# Reshaping a minibinder against a YceI-like protein

The target is a lipid/polyisoprenoid-binding YceI-like domain-containing protein from Flavobacterium.

Target sequence: MNILKSFALAILVTLGGLTTTAQTSKKVDASKSKVLWLAKKFGGQHDGDIKLKEGQLIFNGKELKGGNFTVDMTTINTLDLQGEWKNKLDVHLKDGDFFAVDKFPTSTLVFKKIGKKSTNTYSIEADLTIKGITNPIKFDLVTNKNVASATLMVDRTKYDVKYASKNFGALADKAIDDEFELKVQLKY

Starting binder sequence: SLLETLIDLGRNQPGSLFEFLEDYKEENEDAMEEFQEVQASLEELVEENPDDEKIQALAKYIKNYIIWQQ

Computed backbone of the complex, before any changes:
Amino acid sequence: MNILKSFALAILVTLGGLTTTAQTSKKVDASKSKVLWLAKKFGGQHDGDIKLKEGQLIFNGKELKGGNFTVDMTTINTLDLQGEWKNKLDVHLKDGDFFAVDKFPTSTLVFKKIGKKSTNTYSIEADLTIKGITNPIKFDLVTNKNVASATLMVDRTKYDVKYASKNFGALADKAIDDEFELKVQLKY
Amino acid sequence: SLLETLIDLGRNQPGSLFEFLEDYKEENEDAMEEFQEVQASLEELVEENPDDEKIQALAKYIKNYIIWQQ
Repeated sequence: MNILKSFALAILVTLGGLTTTAQTSKKVDASKSKVLWLAKKFGGQHDGDIKLKEGQLIFNGKELKGGNFTVDMTTINTLDLQGEWKNKLDVHLKDGDFFAVDKFPTSTLVFKKIGKKSTNTYSIEADLTIKGITNPIKFDLVTNKNVASATLMVDRTKYDVKYASKNFGALADKAIDDEFELKVQLKY
Repeated sequence: SLLETLIDLGRNQPGSLFEFLEDYKEENEDAMEEFQEVQASLEELVEENPDDEKIQALAKYIKNYIIWQQ
């Protein structure tokens, strides 16, 4: 009776040892990380930043296996304008036709497929959710020590992010480029 | 008038609004001041006509155009 229970415990400890090489989560330091946006229009551009709320990279040993991130949309901030015009652009970016921040205060990105391109460069396919709409996006992630960097080109029209009212249709929405650029530097 | 032209475009041909505003700005030195005057007039029309979705959309469009030109 007691020998069988002792044998089962020894087996469980051995199997537990084999599973101790599981994945490790490394949390992003949101306060030391940067997300810079660039939006273009005919004849010009505007730029700014936005803050991560939280995020993590998931490793198995030295190999990247996952990642998930939450952006605080309420922190969207114009940097190339000052005073009244800065405030007006920030209000527009948060508006219901644009990012609709009152209804959707966060955006999320979740890694779905990860390929290794070189020693410190990964190809990422991720689910990006903006305004409650999820679409796949592809980008390269470059790691160096405790820093991961990426540039993303996001097509705002896939997320119902509109310059013009839906009553005006897509042709009126051409006042700004469909794509905006995110330059991301994660400290972890 | 510029107001009447923009109202007609907003109601009947909104896909032409951006090109019209860009052409008008290129051809007229005071365009941005005139757009701000139109914006003020459109905001008054929105208050007077709260059920007019086309005027509301146009007023918002012109306001946002002015903002992005900064």

Every structure and binding outcome here is predicted by computation, and none is measured.

## Helices 2 and 3

What happens when the binder loses two large hydrophobic side chains through F18A and M32D?

Result: Predicted binding is improved, and this variant becomes the running best. In helix 2, Phe18 lies against the target's Lys174 and Ala175, whereas Ala18 keeps only Ala175. Position 32, in helix 3, has no lasting contact either way. The binder's Glu22 now meets target Phe42, and its Tyr61 gains a backbone hydrogen bond to target Tyr163. The helices may settle better, but neither mutation can be credited alone.

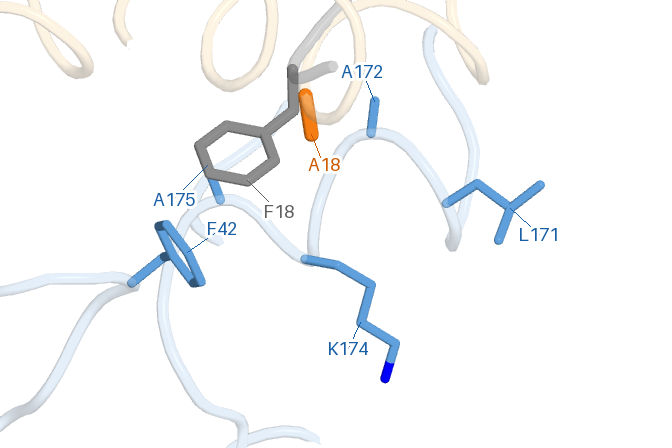
F18A beside target Phe42, Lys174 and Ala175, with the old side chain gray, the new one orange and target residues blue. Each close-up shows one of several predicted models, with close polar atoms joined by dashes; only those that persist from model to model count as bonds in the text.

## Helix 4 and its neighbours

How does helix 4 respond to A57E and Q69A?

Result: The variant scores far below the running best. Ala57 rests on target Phe168 and Gln69 grazes target Lys41, but the mutated binder cannot be placed reliably. A charge beside the aromatic ring may be costly, though the two effects are not separated.

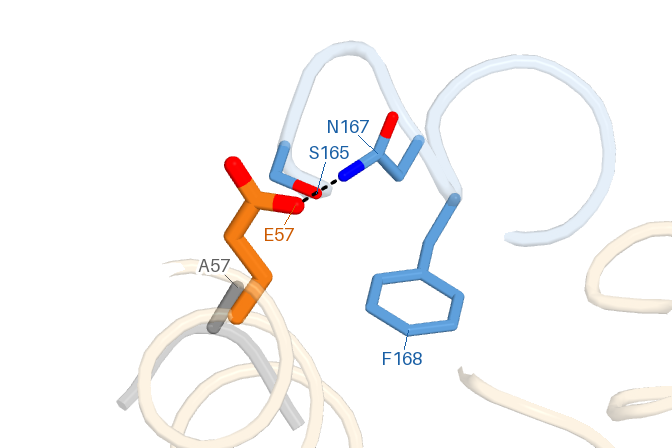
A57E near target Ser165, Asn167 and Phe168.

What about E22G in helix 2 with I67M in helix 4?

Result: Predicted binding is greatly reduced. Beforehand, Glu22 touches target Phe42 and Ile67 fits among target Trp85, Lys88 and Leu89; afterwards, no convincing complex forms. Glycine may loosen its helix, or methionine may fit poorly where branched isoleucine sits.

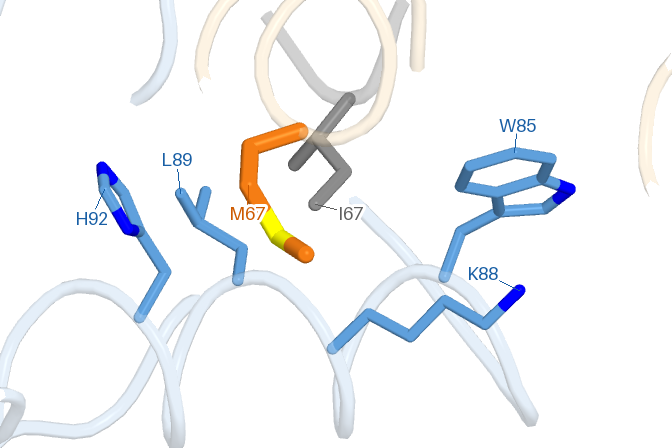
I67M among target Trp85, Lys88, Leu89 and His92.

What follows from combining G15L, L58W and N64K?

Result: By the model, this variant is far less likely to bind. Gly15 in helix 2 and Leu58 in helix 4 both skim target Phe168, while Asn64 hydrogen-bonds to target His92 and leans on Tyr163. The new arrangement is uncertain, leaving crowding and a lost hydrogen bond as possible causes.

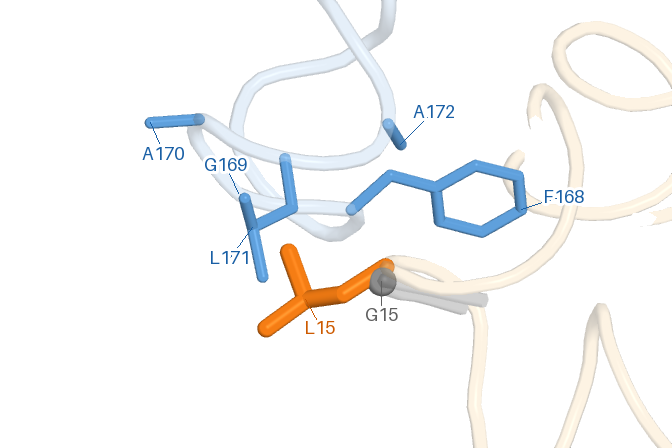
G15L near target Phe168, Leu171 and Ala172, with the variant laid onto the earlier pose.

Does Q69M, at the end of helix 4, make a difference alone?

Result: Predicted binding is essentially unchanged, and the running best stays. Methionine, like glutamine, only brushes target Lys41.

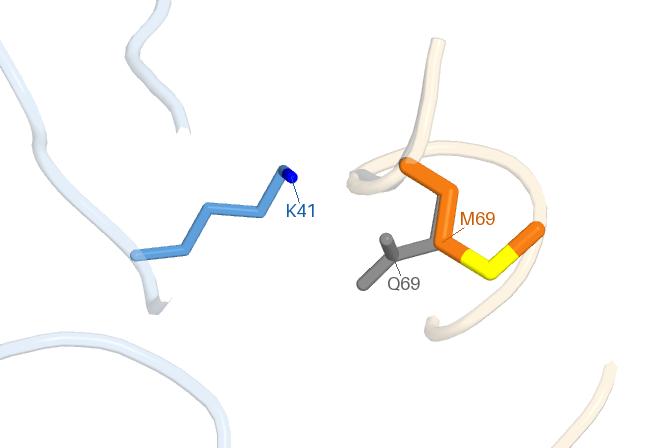
Q69M beside target Lys41.

What does W68K do next door?

Result: It is predicted to be severely damaging. Trp68 nestles among target Ala39, His46, Leu89, His92, Leu93, Tyr163 and Ile176, hydrogen-bonding to His92 and, through its backbone, to His46. With lysine, the model finds no dependable fit, probably because a slender, charged chain cannot replace a broad ring in this largely nonpolar pocket.

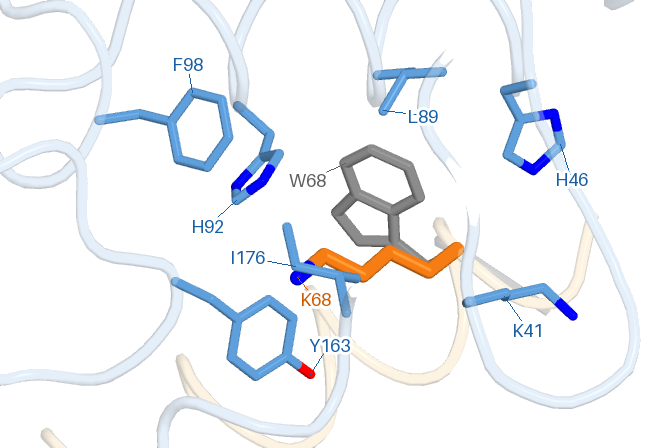
W68K among target His46, Leu89, His92 and Tyr163, with the variant laid onto the earlier pose.

How do P14R and A18Y fare in helix 2?

Result: The pair scores far below the running best. Pro14 contacts target Phe168 and Ala18 contacts target Ala175, but their replacements leave the binder's position unresolved. Bulk at 18 is an incomplete explanation, since the starting design accommodates phenylalanine there.

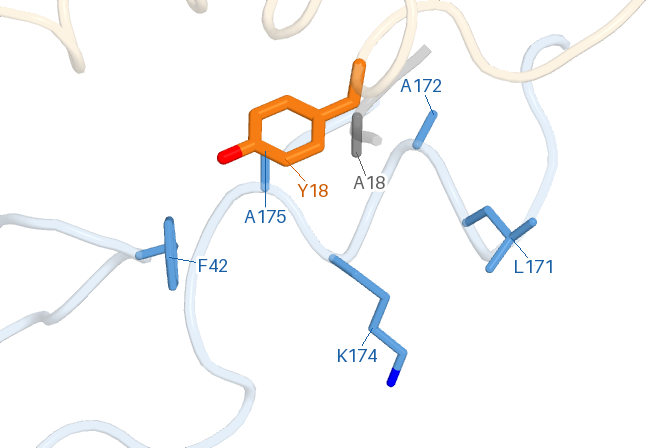
A18Y near target Phe42, Lys174 and Ala175.

What if Q69M returns alongside Q36M in helix 3 and Y65F in helix 4?

Result: The combination is predicted to be advantageous, and all three mutations enter the running best. Met36 rests on target Trp85, which Gln36 hardly reaches. Phe65 keeps tyrosine's backbone hydrogen bond to target Tyr163. Met69 now lies against target Lys41 and Phe42, and the binder's Trp68 adds a backbone hydrogen bond to Lys41. Extra nonpolar packing plausibly helps, though Q69M alone brings no gain.

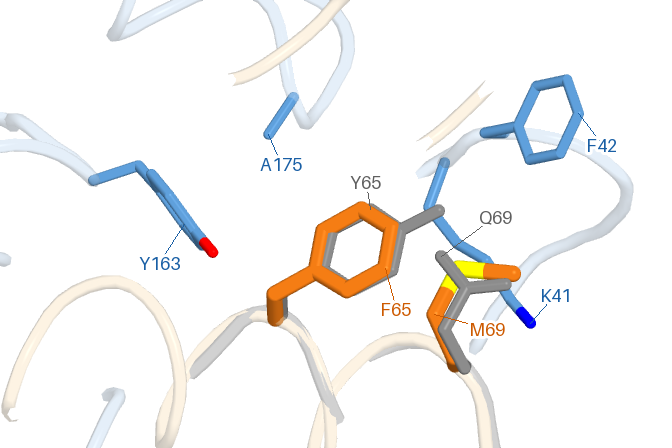
Q69M and Y65F with target Lys41, Phe42, Tyr163 and Ala175.

## Along the face of helix 4

What comes of introducing two asparagines, K60N and W68N?

Result: Predicted binding is sharply reduced. Lys60 forms salt bridges with target Asp95 and Asp97, and Trp68 fills its pocket. Small, neutral asparagine supplies neither charge nor bulk, which may be why no credible placement emerges.

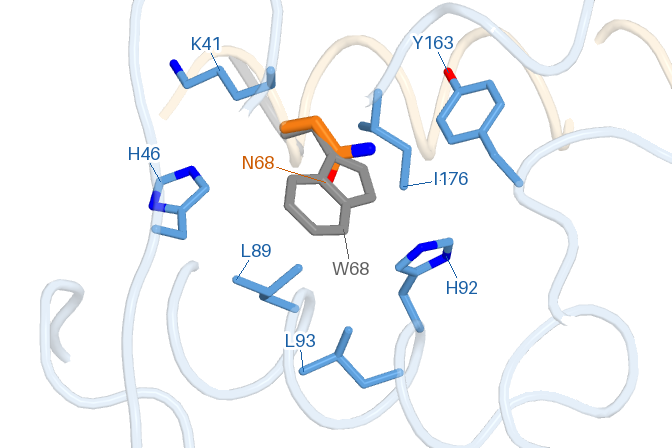
W68N among target His46, Leu89, His92 and Tyr163, with the variant laid onto the earlier pose.

How does a hydrophobic replacement, W68L, compare?

Result: The model makes this variant much less likely to bind than the running best, and cannot settle on a complex. Leucine is nonpolar but lacks tryptophan's reach and its hydrogen-bond donor for target His92. Hydrophobicity alone appears insufficient.

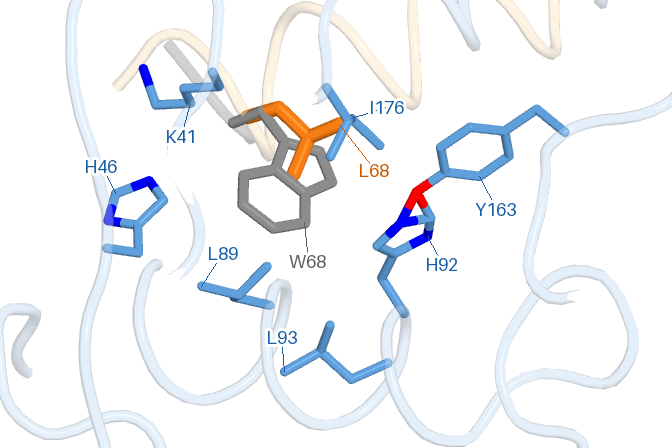
W68L among target Leu89, His92, Leu93 and Ile176.

What happens when F65M trades a ring for a flexible chain?

Result: The variant scores far above the running best and replaces it. Met65 retains the backbone hydrogen bond to target Tyr163 and adds packing against Tyr163 and Ala175, perhaps by bending where a ring cannot. The binder shifts: Ala18 and Glu19 reach target Phe42, and Asp32 hydrogen-bonds to target Trp85. In exchange, the binder's Leu17, Ala18 and Glu26 leave target Phe168, Ala175 and Phe42, respectively.

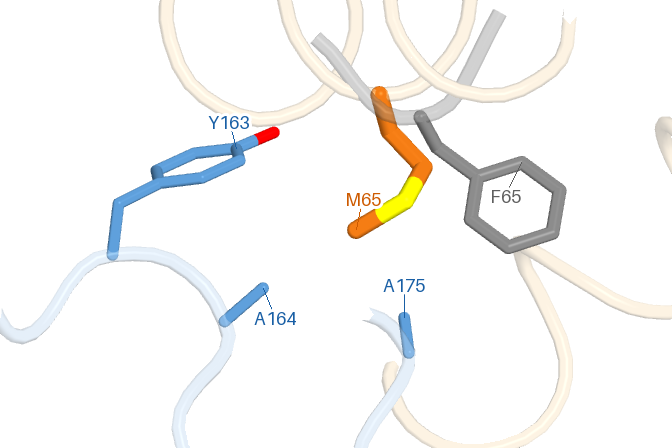
F65M beside target Tyr163, Ala164 and Ala175.

What is the effect of E19Q in helix 2 with I67L in helix 4?

Result: Together they are predicted to be highly damaging. Gln19 still touches target Phe42, and Leu67 keeps isoleucine's partners while adding target His92. The binder's Tyr61 and Met65 lose their backbone hydrogen bonds to target Tyr163, and Met69 leaves target Lys41. New hydrogen bonds from binder Asn64 and Trp68 apparently do not compensate.

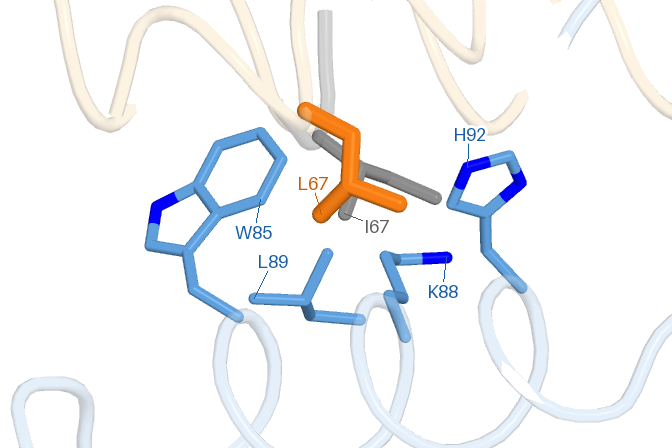
I67L among target Trp85, Lys88, Leu89 and His92.

What if M65Y restores the original tyrosine?

Result: Predicted binding is greatly reduced. The backbone hydrogen bond survives, but packing against target Tyr163 and Ala175 disappears. The binder shifts again, giving up the contacts with target Phe42 and Trp85 that arrive with Met65. Methionine thus seems to suit this spot better than either ring.

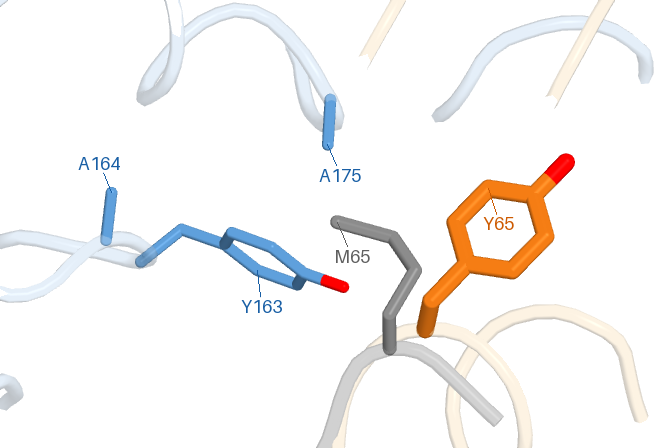
M65Y beside target Tyr163, Ala164 and Ala175.

## Around target Trp85 and Tyr163

How do S16V, D32I and I66T, spread over helices 2, 3 and 4, work together?

Result: This variant scores far below the running best. Position 16 makes no stable contact in either form. Ile32 replaces aspartate's hydrogen bond to target Trp85 with packing, and Thr66 touches that ring as Ile66 does. Meanwhile, binder Phe35 leaves Trp85, and Met36 leaves target Glu84 and Lys88. A loosened helix 3 may outweigh the gains, which include a salt bridge from Glu22 to target Lys41.

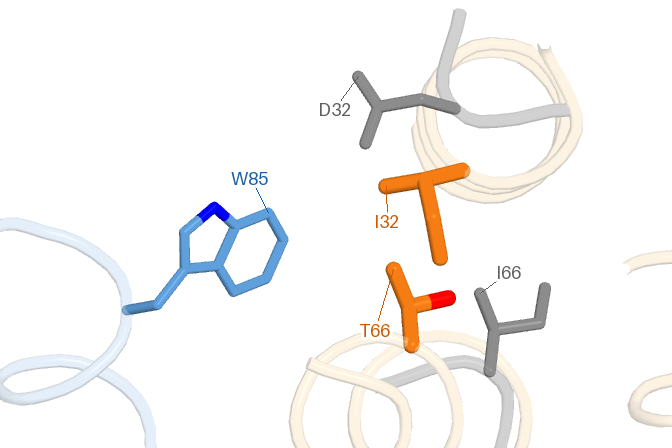
D32I and I66T around target Trp85, with the old binder laid onto the new pose.

What happens when Y61A, N64Y and M65Y redistribute the rings on helix 4?

Result: Binding is far less likely, by the model. Ala61 touches target Phe168 but loses Tyr61's contacts with target Tyr163 and Leu171. Tyr64 hydrogen-bonds to target Asp95 and Asp97 instead of His92, and Tyr65 leaves Tyr163 to lie against target Leu171, Lys174 and Ala175. Contacts with target Phe42 and Trp85 are also lost. M65Y is damaging by itself, so the other mutations' share is unclear.

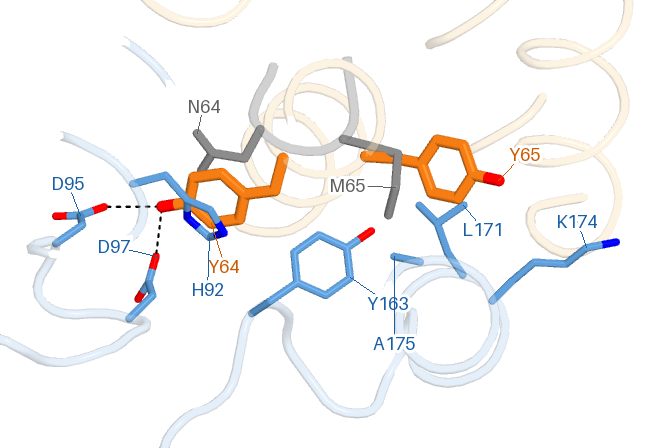
N64Y and M65Y with target His92, Asp95, Asp97, Tyr163 and Ala175.

## The whole interface

The overall best is the variant produced by F65M. It scores far above the start, with a confidently predicted interface, and differs from it by F18A, M32D, Q36M, Y65M and Q69M.

Final binder sequence: SLLETLIDLGRNQPGSLAEFLEDYKEENEDADEEFMEVQASLEELVEENPDDEKIQALAKYIKNMIIWMQ

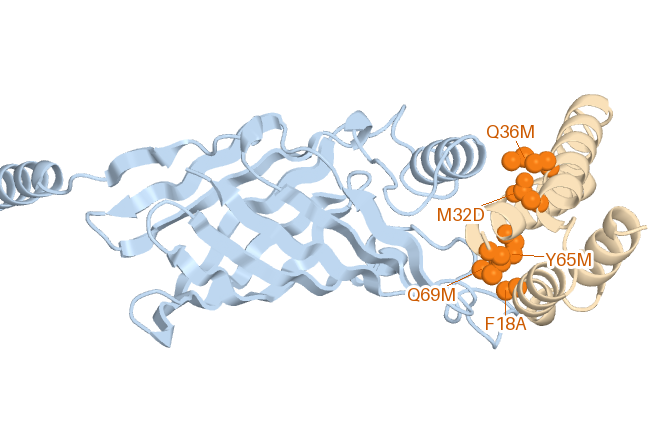
The final complex, with the target pale blue, the binder pale orange and side chains that differ from the start as orange spheres.

The predictions favor an interface carried by helix 4. The clearest preferences are tryptophan at 68, filling the pocket beside target His92, and flexible, nonpolar methionine at 65, against target Tyr163 and Ala175.

Support for other positions comes from combined mutations and is less certain. It points to Tyr61 and Asn64 for hydrogen bonds to target Tyr163 and His92, and to nonpolar Met36, Ile66 and Ile67 around target Trp85, with Asp32 as its hydrogen-bond partner. A small Ala18 and a nonpolar Met69 suit the modelled contact with target Phe42.

The predictions argue against smaller or charged residues at 68, phenylalanine or tyrosine in place of Met65, and even conservative combinations that disturb the backbone hydrogen bonds to target Tyr163.